User: The target is SH3 domain-binding glutamic acid-rich-like protein from Tenebrionidae.

Target sequence: MVVKVYISRTSGDMEIKSRQQAVLQILDSKKIIHEVIDIAEEDNKEQKEFMQKNATSIGATAMEPNPVHSLPPQIFNDGEYCGDYDEFEMANENKDLDRFLKLVPEEVEIHTSTAEMKISSNQQEEINDT

Starting minibinder: SAVLRRKIRILGRRLSRYIVAEAYYRAVVLRRDLEGDEEAAELVEQMEPRLRHARRFIRSLFATFSRSERRRLFRRLSEEQREMLRRILAQ

Folding the sequences together gives this model.
């Protein structure tokens, strides 16, 4: 599982550039492993199409009302959509970034994952009784 | 505070985008239903999870506002945005 950040380095929109930089700086400062995918590169045409198809945030504007053309940055964990800049920033402000990035289970994680194994070792005495 | 202003700005932008997307969605649904348009049917299927995701985010963000913060939010929203927010919250 790898966090992937889709960006466009050639965007002429300074707000998009600022948002992209903010996402990457936060991930770096929190030491979250991630891959950067520049959808403006010719070699990433398939990745751009993947982002456009699978990012379920609404990108619609009065000038482009079709909501299926999402704007960078877009954040995924492998093939699973996490959200866009606004959702990332709110998750970061709420100290909920690990759940937003799907690095931990959203619901009852103590039963089925690496976090479950950590909690299970805290309860290992109960398990060892049998 | 700066956090509150950011939350209001994000929620306002999301409501504006949702208003546009929902209007477009309704038009596409009519094309599917009245004209049997296969492209429209495919587009409806793509749009519905996006609309659901947007409503979830809007509800989740609104839930973080205190009562006093909601009053400030409502003063900053347009009437169209307030009406859409009420519809989303009633769902």
């Amino acid at each position: 599982m790898v966090v992937k950040v889709y960006i466009s380095r050639t965007s002429g929109d300074m707000e998009i550039k600022s948002r992209q930089q903010a996402v990457l700086q936060i991930l770096d400062s929190k030491k979250i492993i991630h891959e950067v995918i520049d959808i403006a590169e010719e070699d990433n045409k398939e990745q751009k199409e993947f982002m456009q198809k699978n990012a379920t945030s609404i990108g619609a504007t009065a000038m482009e009302p079709n909501p299926v053309h999402s704007l960078p940055p877009q954040i995924f964990n492998d093939g699973e959509y996490c959200g866009d800049y606004d959702e990332f920033e709110m998750a970061n402000e709420n100290k909920d970034l690990d759940r937003f990035l799907k690095l931990v289970p959203e619901e009852v994680e103590i039963h089925t994952s690496t976090a479950e194994m950590k909690i299970s070792s805290n309860q290992q005495e109960e398990i060892n009784d049998t | 505070s700066a956090v509150l202003r950011r939350k209001i700005r994000i929620l306002g932008r999301r409501l504006s985008r949702y208003i546009v997307a929902e209007a477009y969605y309704r038009a596409v649904v009519l094309r599917r239903d009245l004209e049997g348009d296969e492209e429209a049917a495919e587009l409806v299927e793509q749009m519905e999870p996006r609309l659901r995701h947007a409503r979830r985010f809007i509800r989740s963000l609104f839930a973080t506002f205190s009562r006093s913060e909601r009053r400030r939010l409502f003063r900053r929203l347009s009437e169209e945005q307030r009406e859409m927010l009420r519809r989303i919250l009633a769902q």

All structures and binding effects discussed here are computed, not measured.

The first step edits the binder with Phe57→Met. What happens?

Model: Phe57, in helix 2, rests against target Glu87. With methionine, computed binding goes down. No reliable pose emerges, so contacts cannot explain the drop.

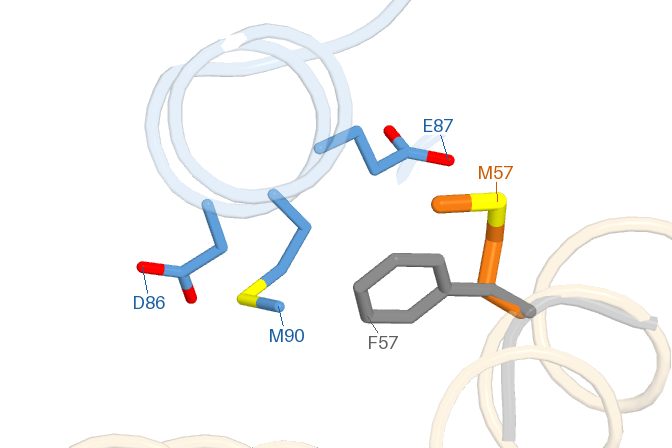
Phe57→Met overlaid on the earlier pose, with the old side chain gray, the new one orange, and target Asp86, Glu87 and Met90 blue. In every panel, a dashed line is a polar contact in that particular model; a bond that most other predictions lack is treated as absent in the text.

User: What about Met47→Tyr with Arg50→Glu?

Model: In helix 2, Met47 touches target Pro67, while Arg50 meets target Thr56 and Val68 and hydrogen-bonds to the target backbone at Gln52, Lys53 and Ala55. The pair is inferior by the score, and its pose is uncertain. Glutamate cannot donate those hydrogen bonds, which may matter, but either edit could be responsible.

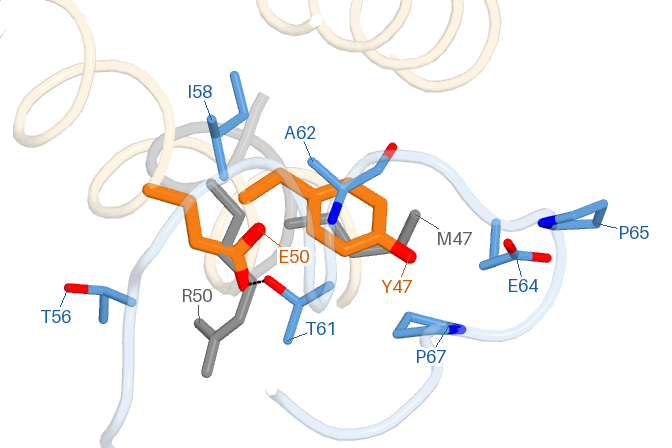
Met47→Tyr and Arg50→Glu, with target residues including Thr56, Ile58 and Pro67.

User: And Leu51→Phe?

Model: Leu51, in helix 2, only grazes target Ile58. Computed binding goes up, and this becomes the parent sequence for further edits. Phenylalanine packs against Ile58, probably because its larger ring reaches that hydrophobic side chain better. Binder His53 also gains contact with target Thr56 and Tyr81.

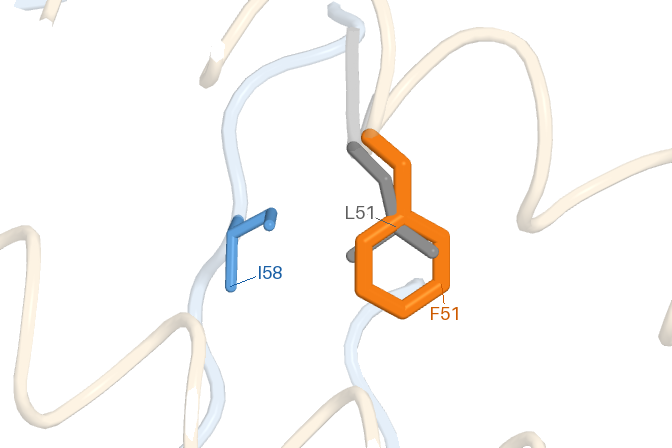
Leu51→Phe beside target Ile58.

User: What does Arg75→Glu do?

Model: Arg75, in helix 3, has no lasting contact with the target. Computed binding is about level, so the parent sequence stays. Glutamate makes no steady contact either, which likely explains why the charge reversal is tolerated.

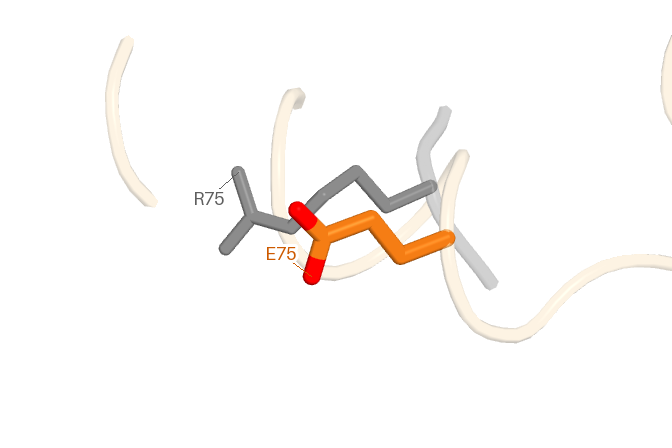
Arg75→Glu, with no target residue near enough to show.

User: How does Arg17→Tyr fare?

Model: Arg17, in helix 1, lies near another positive charge, target Arg19. The score hardly moves, and the edit is not kept. Tyrosine removes that pairing and lies against target Ile58, Gly59 and Ala60, but binder Arg50 loses a hydrogen bond to the backbone of target Pro67. These changes may offset each other.

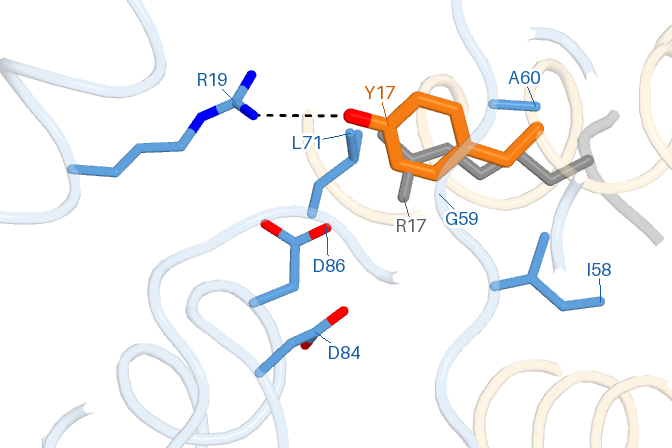
Arg17→Tyr near target Arg19, Ile58, Gly59 and Ala60.

User: And Val20→Met?

Model: Val20, in helix 1, sits against target Pro65. Computed binding is essentially unchanged, so valine stays. Methionine touches target Ala60 and Thr61 instead, apparently trading one contact patch for another.

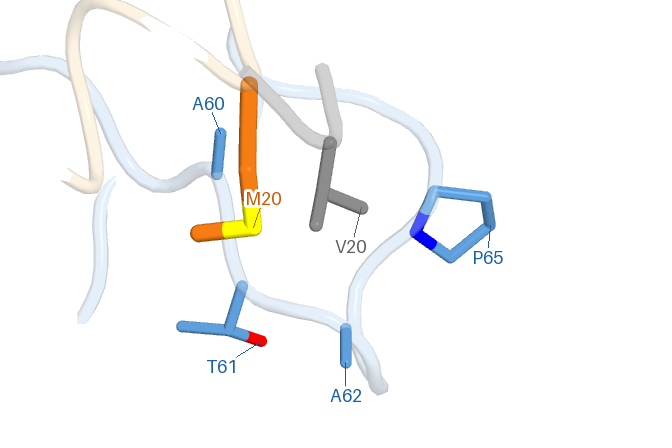
Val20→Met with target Ala60, Thr61 and Pro65.

User: What comes of Gln46→Glu?

Model: Gln46, in helix 2, just brushes target Val68. This step roughly ties with the parent sequence and is set aside. Glutamate makes fuller contact with Val68, but a charged side chain probably gains little against a nonpolar one.

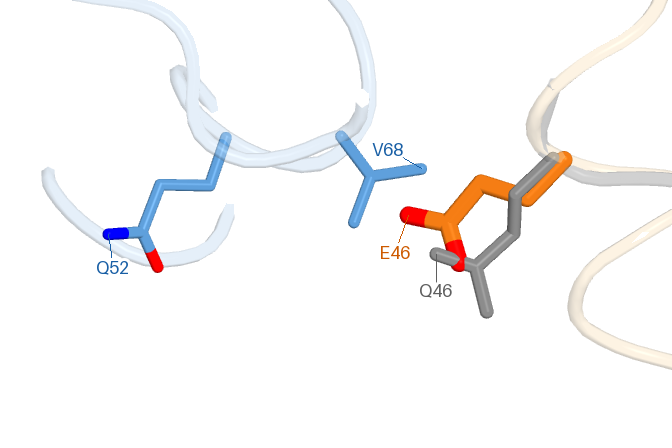
Gln46→Glu near target Gln52 and Val68.

User: What about Phe51→Val?

Model: Phe51 leans on target Ile58. The valine variant is inferior by the score. Like leucine, valine scarcely reaches Ile58, supporting the idea that this position needs a large hydrophobic group.

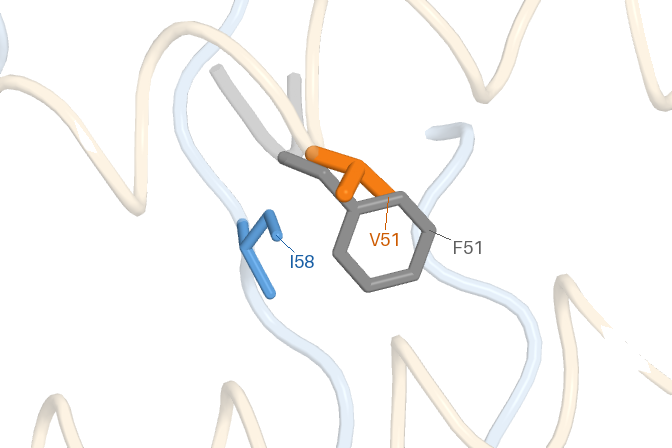
Phe51→Val beside target Ile58.

User: And Leu43→Ser together with Met47→Val?

Model: These helix 2 residues cover a target loop, Leu43 at target Val68 and Met47 at target Pro67. Computed binding falls. Val47 touches both loop residues, while Ser43 makes only glancing contact with Val68. Reduced hydrophobic cover is a plausible cause, though neither edit is tested alone.

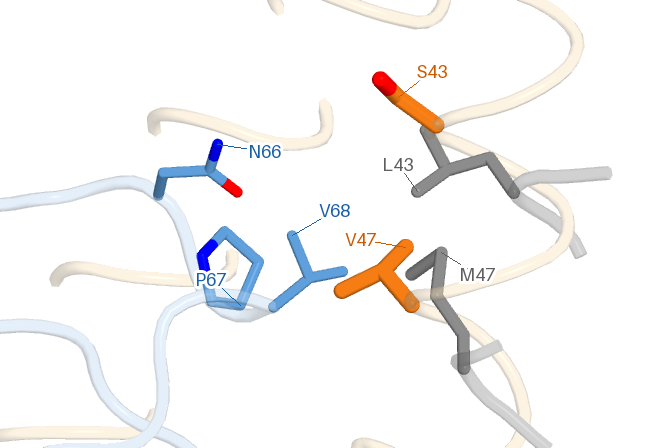
Leu43→Ser and Met47→Val with target Asn66, Pro67 and Val68.

User: What happens with Arg17→Ile?

Model: Arg17 still neighbors the positive charge of target Arg19. The result is comparable by the score, and arginine remains. Isoleucine contacts target Ile58 and Ala60. As with tyrosine, exchanging charge for packing here seems to bring no net benefit.

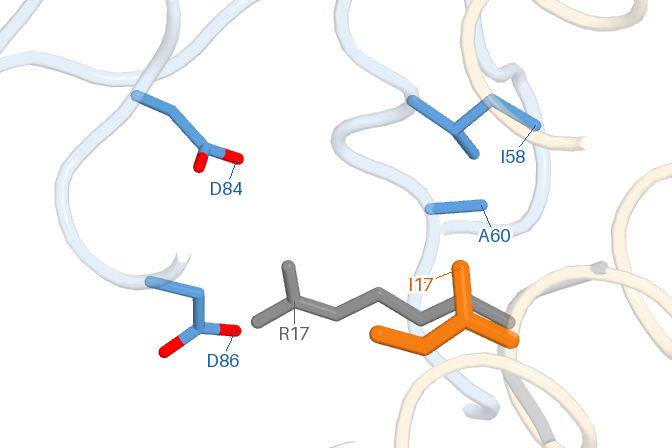
Arg17→Ile with target Ile58, Ala60, Asp84 and Asp86.

User: And Tyr18→Ile?

Model: Tyr18, in helix 1, skims target Ile58. Computed binding holds about steady, leaving the parent sequence as it is. Isoleucine's contact is just as faint, suggesting that neither side chain contributes much.

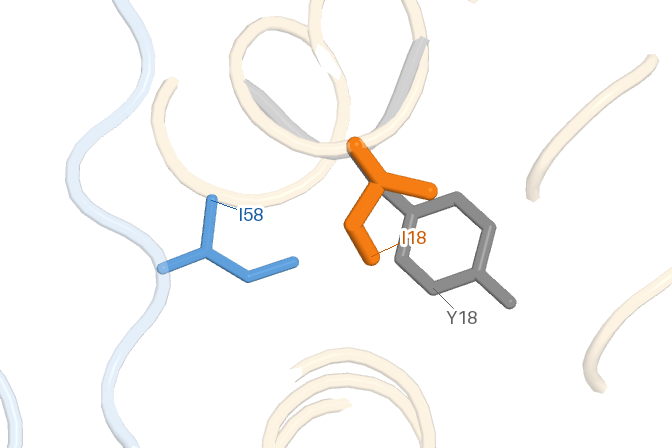
Tyr18→Ile near target Ile58, with the earlier binder overlaid on the new pose.

User: How about Phe57→Ile?

Model: Phe57 lies against target Glu87. By the score, this edit is inferior. Isoleucine still touches Glu87, so its branched shape may fit less well than a flat ring, although several contacts elsewhere also shift.

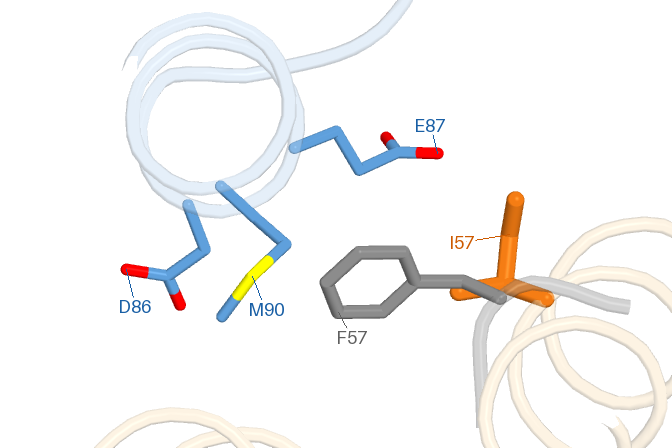
Phe57→Ile with target Asp86, Glu87 and Met90.

User: What does Arg14→Asn do?

Model: Arg14, in helix 1, forms salt bridges with target Asp84 and Asp86 and packs against the latter. Computed binding goes up sharply, making this the parent sequence. Asn14 hydrogen-bonds to Asp86, binder Arg17 gains a salt bridge to that same aspartate, and binder Arg50 gains a hydrogen bond to target Ser70. A short, neutral amide may relieve crowding among the binder's arginines, letting Arg17 engage the acidic patch.

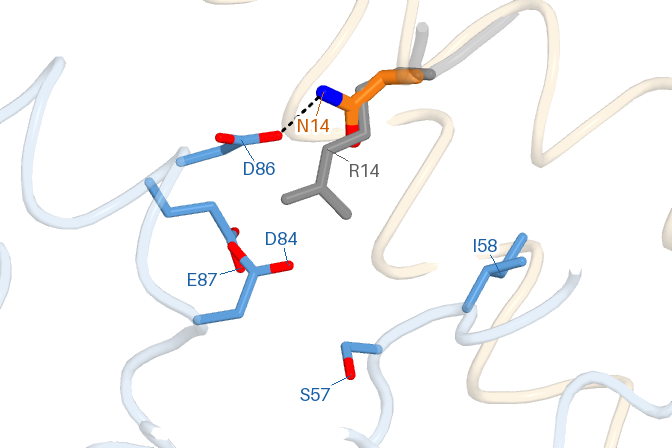
Arg14→Asn near target Asp84, Asp86 and Glu87.

User: And Phe57→Asn?

Model: Phe57 now spans target Asp86, Glu87 and Met90. The variant is far inferior by the score. Asparagine retains only the Glu87 contact, probably being too small and polar to replace the ring's broad packing surface.

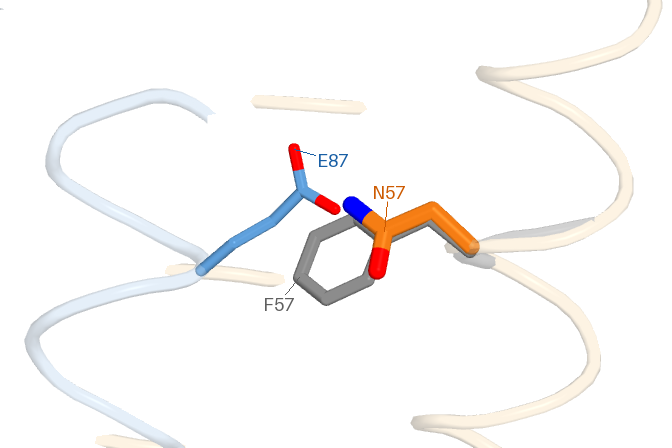
Phe57→Asn beside target Glu87, with the earlier binder overlaid on the new pose.

User: What about Arg6→Lys with Asn14→Asp?

Model: Arg6, in helix 1, touches target Glu89 and forms salt bridges with it and target Glu93. Asn14 hydrogen-bonds to target Asp86. Together, the edits send computed binding down. Lys6 preserves arginine's contacts, whereas Asp14 loses the hydrogen bond and places a negative charge beside Asp86. Repulsion is the likelier cause, though this step does not isolate it.

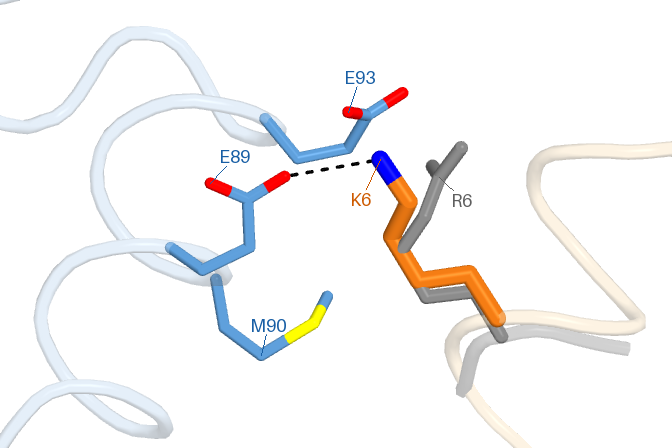
Arg6→Lys with target Glu89, Met90 and Glu93.

User: And Val20→Trp with Val28→Ala?

Model: In helix 1, Val20 touches target Pro65, while Val28 has no consistent target partner. The pair is superior by the score, and both edits enter the parent sequence. Trp20 packs against Pro65 and hydrogen-bonds to its backbone, while Ala28 stays out of steady contact. Binder Met47 and Pro49 gain contacts with target Val68 and Thr56, respectively. Tryptophan's broad ring and NH donor plausibly suit this loop, but a contribution from Ala28 cannot be excluded.

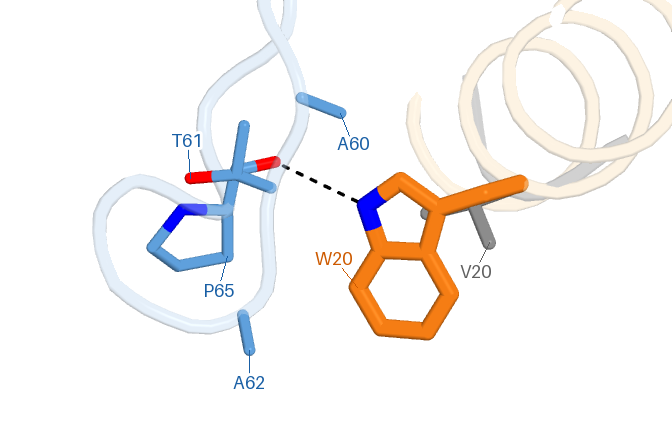
Val20→Trp with target Ala60, Thr61, Ala62 and Pro65.

User: How do Arg13→His and Phe57→Tyr fare together?

Model: Arg13, in helix 1, forms a salt bridge with target Asp86 near the like charge of target Arg19. Phe57 covers target Asp86, Glu87 and Met90. Computed binding changes little, so neither edit is kept. His13 hydrogen-bonds to Asp86, and Tyr57 touches only Glu87. Retaining an aromatic ring may help, or the edits may have opposing effects.

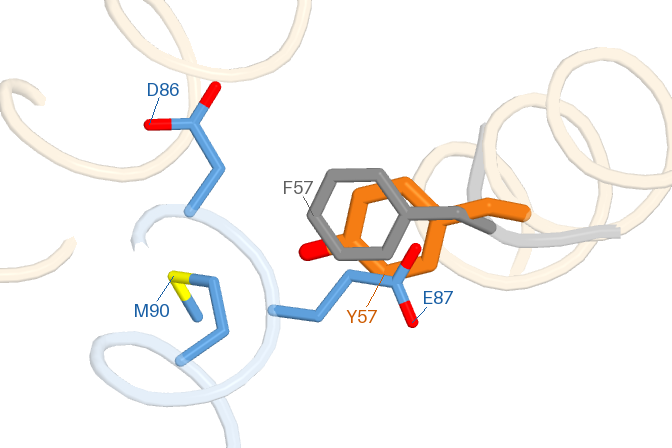
Phe57→Tyr with target Asp86, Glu87 and Met90.

User: Which design comes out best, and what does this target want?

Model: The best carries Arg14→Asn, Val20→Trp, Val28→Ala and Leu51→Phe. It is far superior to the start by the score, with a confidently predicted interface.

Final sequence: SAVLRRKIRILGRNLSRYIWAEAYYRAAVLRRDLEGDEEAAELVEQMEPRFRHARRFIRSLFATFSRSERRRLFRRLSEEQREMLRRILAQ

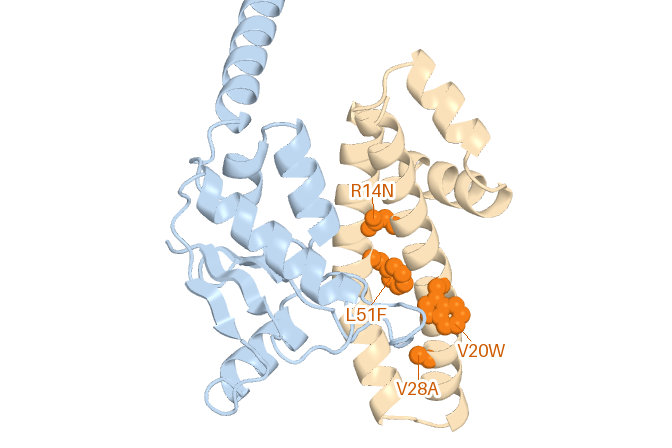
The final complex, with the target pale blue, the binder pale orange, and side chains that differ from the start as orange spheres.

The predictions favor polar partners along helix 1 for the target's acidic residues. Binder Arg6 pairs with target Glu89 and Glu93, and binder Arg13 and Arg17 with target Asp86, although position 17 also tolerates tyrosine or isoleucine. At binder position 14, a short, neutral hydrogen-bond donor is preferred to arginine and probably to an acid.

For packing, they favor aromatic rings: Phe51 on target Ile58, Phe57 across target Asp86, Glu87 and Met90, and probably Trp20 on target Pro65. Valine or leucine at 51 and methionine, isoleucine or especially asparagine at 57 are disfavored.

On the weaker evidence of paired edits, the predictions also favor keeping the binder's hydrophobic Leu43 and Met47 against target Val68 and Pro67, and avoiding an acid in place of binder Arg50, which donates hydrogen bonds to the target backbone.